The target is the PCI domain of the 26S proteasome regulatory subunit RPN3 from Saccharomyces cerevisiae: ARYFFYLSKINAIQLDYSTANEYIIAAIRKAPHNSKSLGFLQQSNKLHCCIQLLMGDIPELSFFHQSNMQKSLLPYYHLTKAVKLGDLKKFTSTITKYKQLLLKDDTYQLCVRLRSNVIKTGIRIISLTYKKISLRDICLKLNLDSEQTVEYMVSRAIRDGVIEAKINHEDGFIETTELLN

The starting design is a 63-residue minibinder: SRIRREYDALSGDSKSLLKILLDIVSDYRSGAFEDDSEEEPEHLFRIAISLMRKNGWMPFLNN

A model of the two together, with the target as the first chain:
Amino acid sequence: ARYFFYLSKINAIQLDYSTANEYIIAAIRKAPHNSKSLGFLQQSNKLHCCIQLLMGDIPELSFFHQSNMQKSLLPYYHLTKAVKLGDLKKFTSTITKYKQLLLKDDTYQLCVRLRSNVIKTGIRIISLTYKKISLRDICLKLNLDSEQTVEYMVSRAIRDGVIEAKINHEDGFIETTELLN
Amino acid sequence: SRIRREYDALSGDSKSLLKILLDIVSDYRSGAFEDDSEEEPEHLFRIAISLMRKNGWMPFLNN
């Protein structure tokens, strides 16, 4: 079980989250499910949560309510909520609040990588919520540094197909272009 | 002291790989791998060391 656990960590550091996910599932499956393995299972589920989030998946609530996992996964539950909502302010405060614990868990660097996932999700939610919204309002809602940063991130989201919208650069707003009922 | 300064200068990825090596050693010495006869801690060492060399950091693993 430890062999697969460490293979998963190595692959995650190397940005191969798909391979990392396969190995962490294998580690959890092979681990004995008894009191002596509880610490290992807790650590493995922490890593698995991070990997799922980095892949763009959101663990279900039942993942966090597993037997003997609730307290150990609590920081990761808060991170998951921030990622799901695209709430960069909540994400940043959660990272800061739990920094020392995340460092002890060896998940801090992986968790910091989630910032881009949070912003991407925030932009997608805004595009689904508003037909038209100013770059300034997006900046405030996502707690970003500048409208220039917002314009860049939205432009990339449009190019990558994450959202369907047009940017009015002159007047500083976006407008969704999808015709839905 | 020198080792500590070199550690502090490492990139985040290199620090993570070093931590993995130390954890593998700790688990090997405590017998954590003994429950899984299919596991090869030497293979994990080779992978991690190879990646650290690729990133240009091996100062305290030199003889």

The site is mostly helical. The target's Tyr3, Tyr6, Leu7, Ile10 and Ile13 offer a largely hydrophobic surface to the binder's second and third helices, while its Arg2, Asp106 and Arg113 form salt bridges with the binder. All structures and outcomes here are computed, not measured. Each round edits the best design so far, called the parent.

## Round 1

Does D36I+L44G damage the interface?

Prediction: Yes, binding likely suffers. In the parent, loop residue Asp36 hydrogen-bonds to the backbone of target Ala1, and Leu44 in helix 3 rests against target Tyr3, Tyr6 and Leu7. Isoleucine's side chain cannot make that bond, and glycine probably leaves a cavity, but the variant cannot be placed reliably.

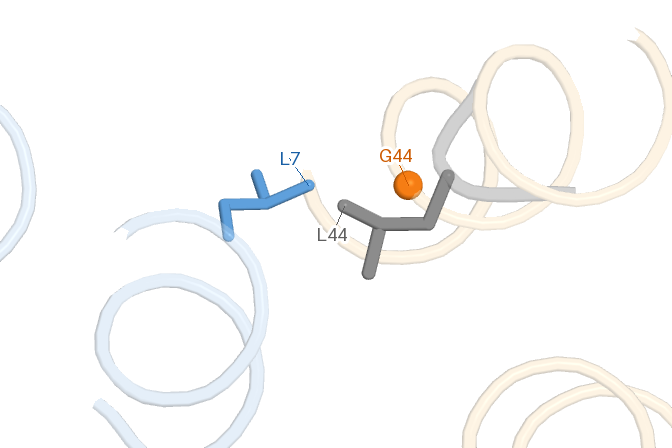
L44G near target Leu7, with the old binder laid onto the new pose (old side chain gray, new orange, target residues blue). The close-ups each come from a single predicted structure, whose polar contacts are dashed; the text goes by what most predictions agree on, which may be fewer bonds.

## Round 2

Should S37T+E40Q bind worse than the parent?

Prediction: No, about the same, so the parent stays. Binder loop position 37 has no steady contact either way. In helix 3, Gln40 leans on target Tyr3, which Glu40 only grazes, and binder Glu34 gains a hydrogen bond to the backbone of target Ala1, without evident benefit.

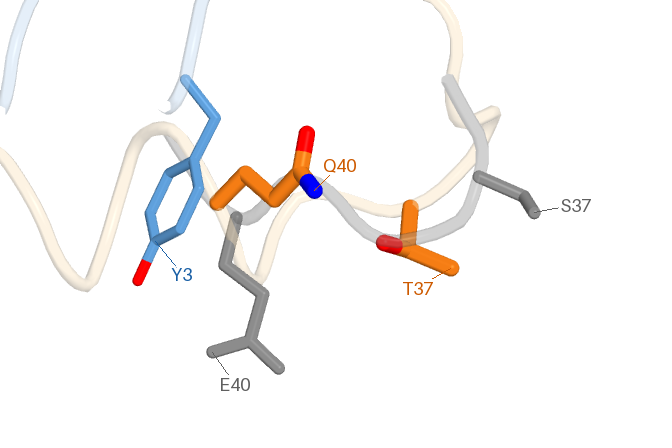
E40Q+S37T, with target Tyr3.

## Round 3

Does F33D+E38D weaken or strengthen the binder's grip?

Prediction: It likely weakens it. The binder's loop residue Phe33 lies against target Arg2 and Tyr6, whereas its Glu38 in helix 3 has no steady partner. Losing the ring is the likelier cause, though the new pose is uncertain.

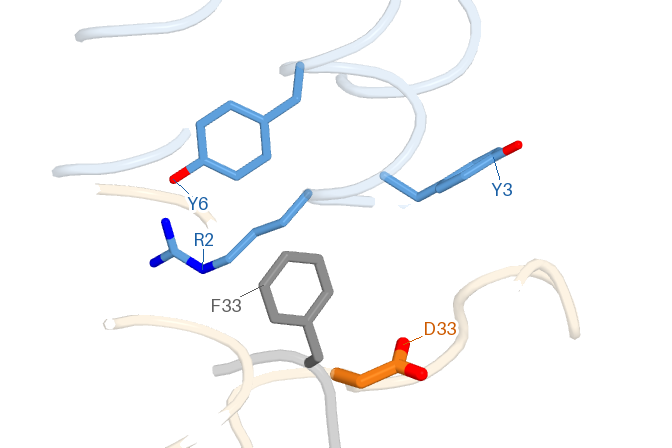
F33D, with target Arg2, Tyr3 and Tyr6.

## Round 4

Is S16A+L44I worth keeping for binding?

Prediction: Yes, modelled binding improves greatly, and this becomes the parent. In helix 2, Ala16 keeps serine's contact with target Ile13 and adds target Gln109. Binder Ile44 meets target Tyr3, Tyr6 and Leu7, as leucine does. Among other shifts, binder Asp13 gains a hydrogen bond to target Gln109, while binder Asp23 loses one to target Tyr6.

Alanine may suit its hydrophobic neighbour better than polar serine, and isoleucine's branching may fit more snugly. Neither edit can be credited alone.

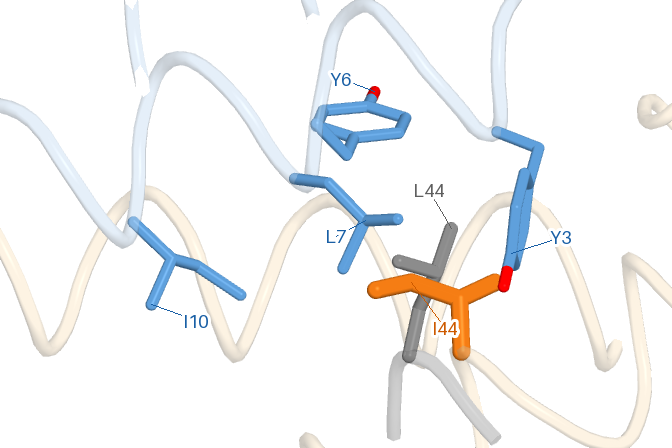
L44I, with target Tyr3, Tyr6, Leu7 and Ile10.

## Round 5

Does A16Y+F33N favour binding or disfavour it?

Prediction: It is expected to disfavour it strongly. Tyrosine may be too bulky where binder Ala16 meets target Ile13 and Gln109, and asparagine removes the binder's ring from target Arg2 and Tyr6. No dependable pose emerges to check either idea.

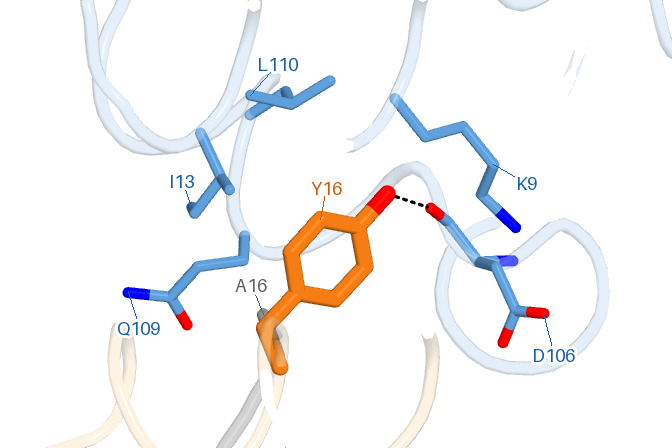
A16Y, with target Lys9, Ile13, Asp106, Gln109 and Leu110.

## Round 6

Does A9K harm the interface?

Prediction: Yes, binding likely suffers. Neither residue at this helix 1 position contacts the target steadily. Elsewhere, binder Ala16 and Leu17 lose target Ile13 while other contacts form, so the effect may be indirect.

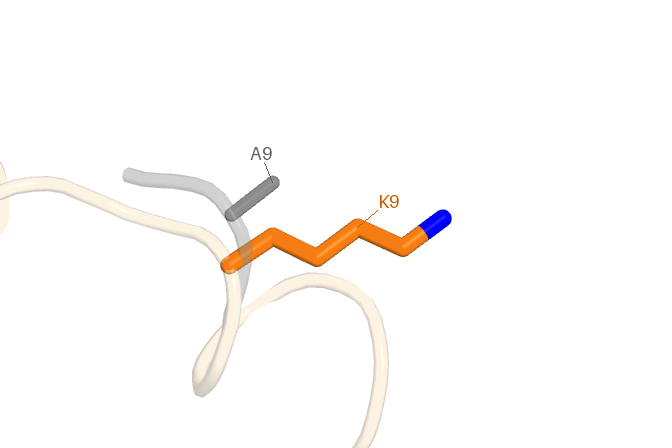
A9K, with no target residue close enough to draw.

## Round 7

Should E40Q+I44A bind worse than the parent?

Prediction: Yes, it should bind far worse. Binder position 40 touches target Tyr3 before and after. Binder Ala44 also reaches Tyr3, but loses target Tyr6 and Leu7. Since E40Q appears harmless in round 2, the shortened side chain at 44 is the likelier cause.

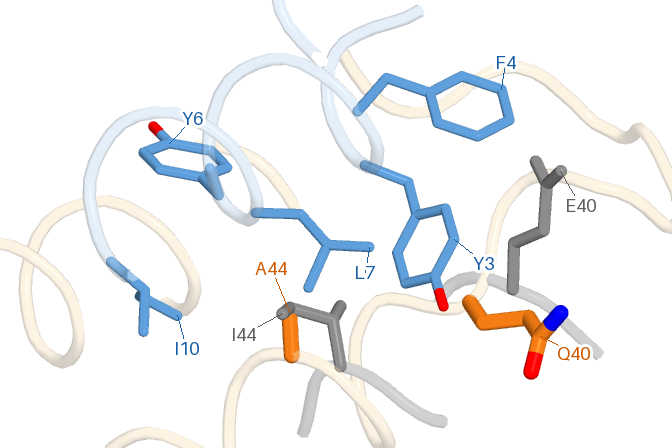
I44A+E40Q, with target Tyr3, Phe4, Tyr6, Leu7 and Ile10.

## Round 8

Does I44Y loosen or tighten the binder's grip?

Prediction: It loosens the modelled grip greatly, leaving no reliable pose. Binder Ile44 nestles among target Tyr3, Tyr6 and Leu7, where a large, rigid ring probably does not fit.

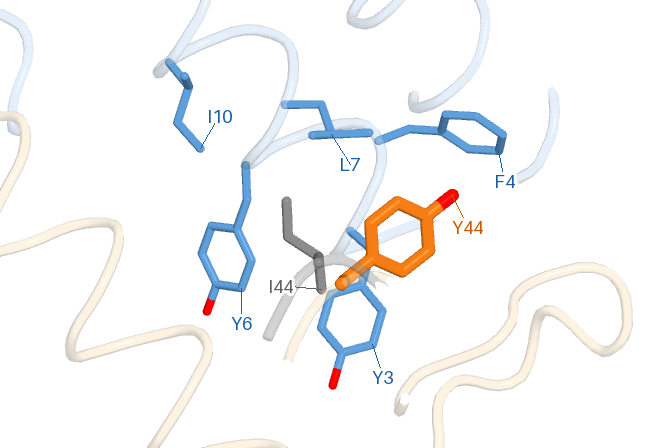
I44Y, with target Tyr3, Phe4, Tyr6, Leu7 and Ile10.

## Round 9

Would D13H+F33Y be worth adopting?

Prediction: No, computed binding declines sharply. In helix 2, Asp13 forms a salt bridge with target Arg113 and a hydrogen bond with target Gln109. Histidine, lacking the negative charge, loses both and rests on target Ile13. Binder Tyr33 keeps target Arg2 but loses target Tyr6. Either edit could contribute.

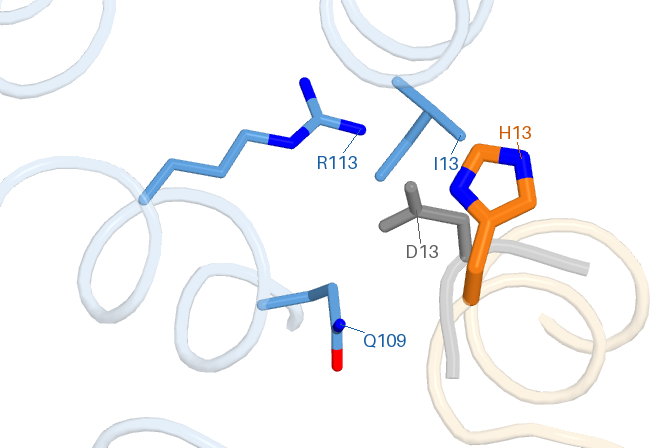
D13H, with target Ile13, Gln109 and Arg113.

## Round 10

Does L17V+L51Q favour binding or disfavour it?

Prediction: It likely disfavours it heavily. In the parent, Leu17 in helix 2 touches target Ile13, and Leu51 in helix 3 brushes target Ile10 and Gln14. Shortening one and making the other polar may disturb hydrophobic packing, but the variant's placement is too uncertain to tell.

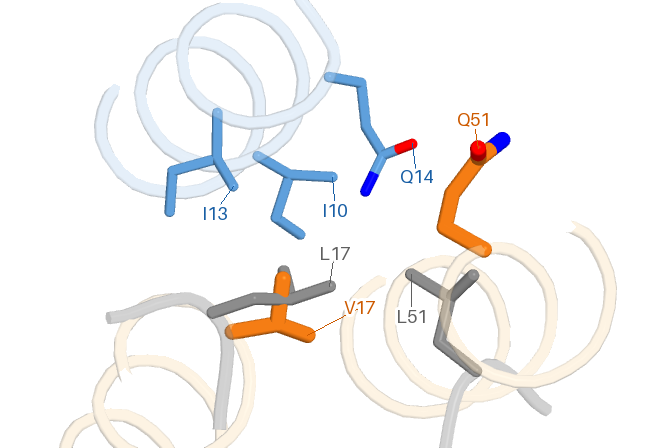
L17V+L51Q, with target Ile10, Ile13 and Gln14.

## Round 11

Does R4Q+P41A damage the interface?

Prediction: No, it likely helps slightly, and this becomes the parent. Neither position 4 in helix 1 nor position 41 in helix 3 holds a target contact, before or after. In the binder's loop, Asp36 gains hydrogen bonds to the backbone of target Ala1 and Arg2, while Asp35 releases Ala1. Removing the rigid proline may let that loop settle differently.

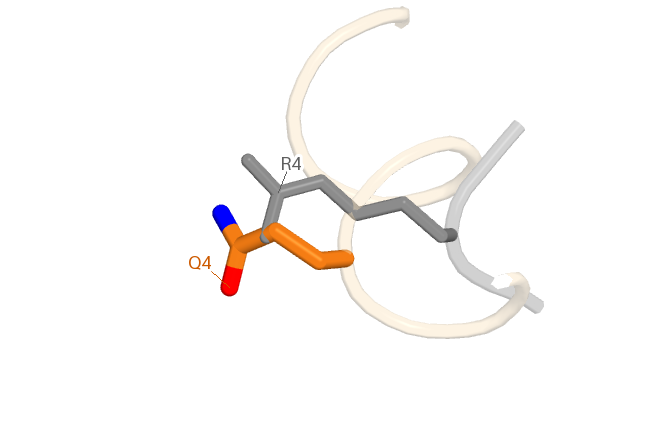
R4Q, with no target residue close enough to draw.

## Round 12

Should D8N+F33D bind worse than the parent?

Prediction: Yes, it should bind worse. Position 8 in helix 1 remains without a steady contact. Binder Asp33 gains a salt bridge and a hydrogen bond with target Arg2, but gives up phenylalanine's contact with target Tyr6, and binder Ala32 lets go of Arg2. A charge pair seems a poor substitute for aromatic packing here.

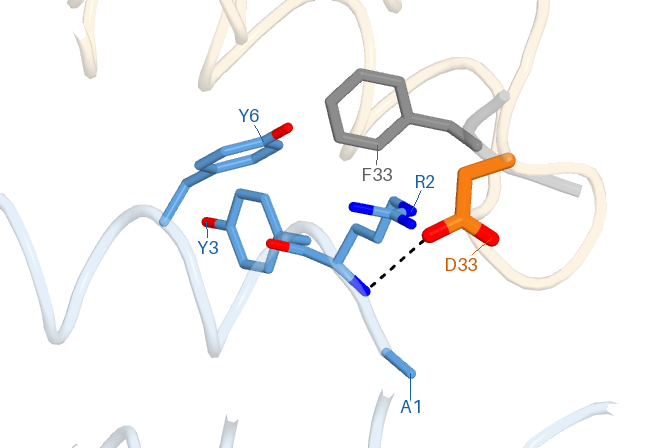
F33D, with target Ala1, Arg2, Tyr3 and Tyr6.

## Round 13

Does S37T+S50A weaken or strengthen the grip?

Prediction: Neither; the modelled grip is essentially unchanged, and the parent stays. These small changes, in the binder's loop and helix 3, neither make nor break a steady target contact.

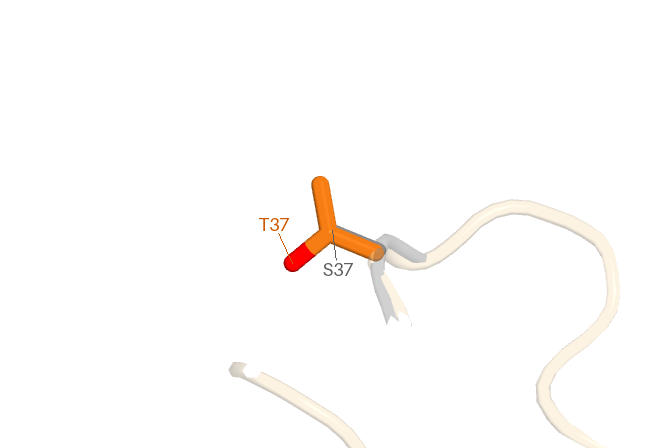
S37T, with no target residue close enough to draw.

## Round 14

Is K19Q+I44F worth keeping?

Prediction: No, expected binding falls steeply, with no trustworthy pose. Neutral glutamine cannot keep the salt bridge from Lys19 in helix 2 to target Asp106. Binder Phe44 may crowd target Tyr3, Tyr6 and Leu7, as suspected for tyrosine. The two effects cannot be separated.

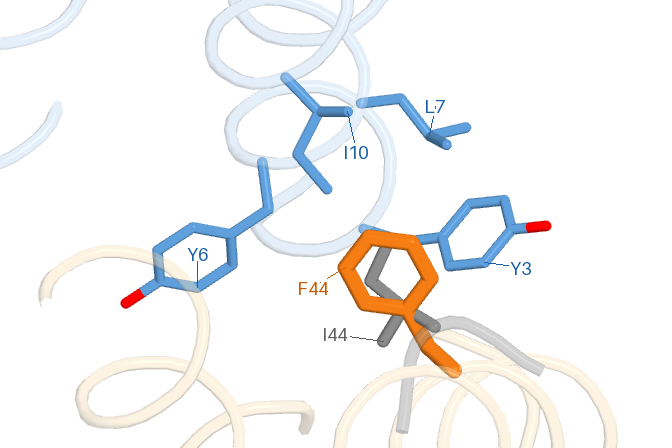
I44F, with target Tyr3, Tyr6, Leu7 and Ile10.

## Round 15

Does N63Q favour binding or disfavour it?

Prediction: It likely favours it, and this becomes the parent. The binder's C-terminal residue has no steady target contact with either amide, and binder Ala16 loses target Ile13. The contacts do not explain the gain.

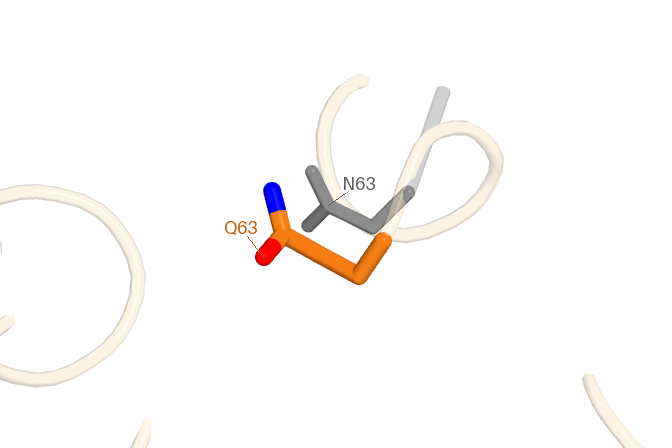
N63Q, with no target residue close enough to draw.

## Round 16

Does S14N+S37T harm the interface?

Prediction: No, binding likely holds level, and the parent stays. Position 14 in helix 2 and position 37 in the loop remain polar and without steady target partners, although binder Leu17 regains target Ile13.

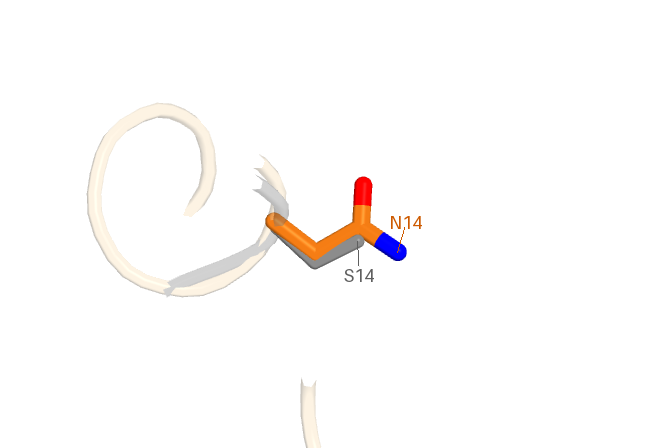
S14N, with no target residue close enough to draw.

## What the target wants

The best design comes from round 15, carries R4Q+S16A+P41A+L44I+N63Q, and is predicted to bind far better than the start: SRIQREYDALSGDSKALLKILLDIVSDYRSGAFEDDSEEEAEHIFRIAISLMRKNGWMPFLNQ

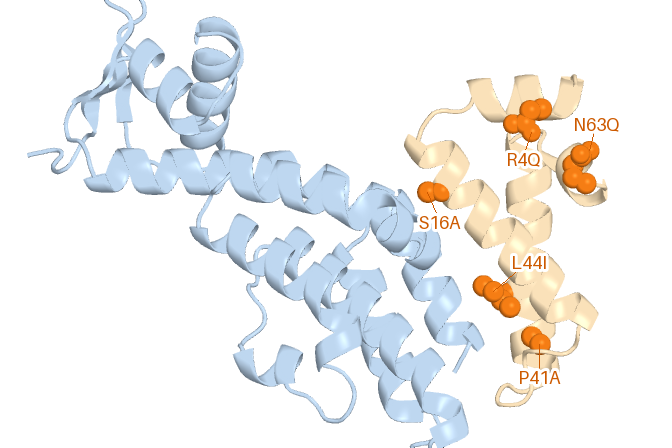
The final complex, with the target pale blue, the binder pale orange and side chains that differ from the start as orange spheres.

The predictions favour a medium-sized aliphatic side chain at binder position 44, against target Tyr3, Tyr6 and Leu7, and a small one at position 16, beside target Gln109. Ile44 and Ala16 together bring the largest gain. They also favour keeping binder Phe33 against target Arg2 and Tyr6, and leucines at binder positions 17 and 51, though that evidence comes from paired edits.

Around this core, the best model pairs binder Asp13, Lys19 and Asp27 with target Arg113, Asp106 and Arg2, respectively. Binder His43 hydrogen-bonds to target Tyr3, and binder Asp36 to the backbone of the target's first three residues.

The predictions argue against tiny or aromatic residues at binder position 44 and against lysine at 9. Less directly, they discourage bulk at 16, polar replacements for Phe33, and removing the charges at 13 and 19.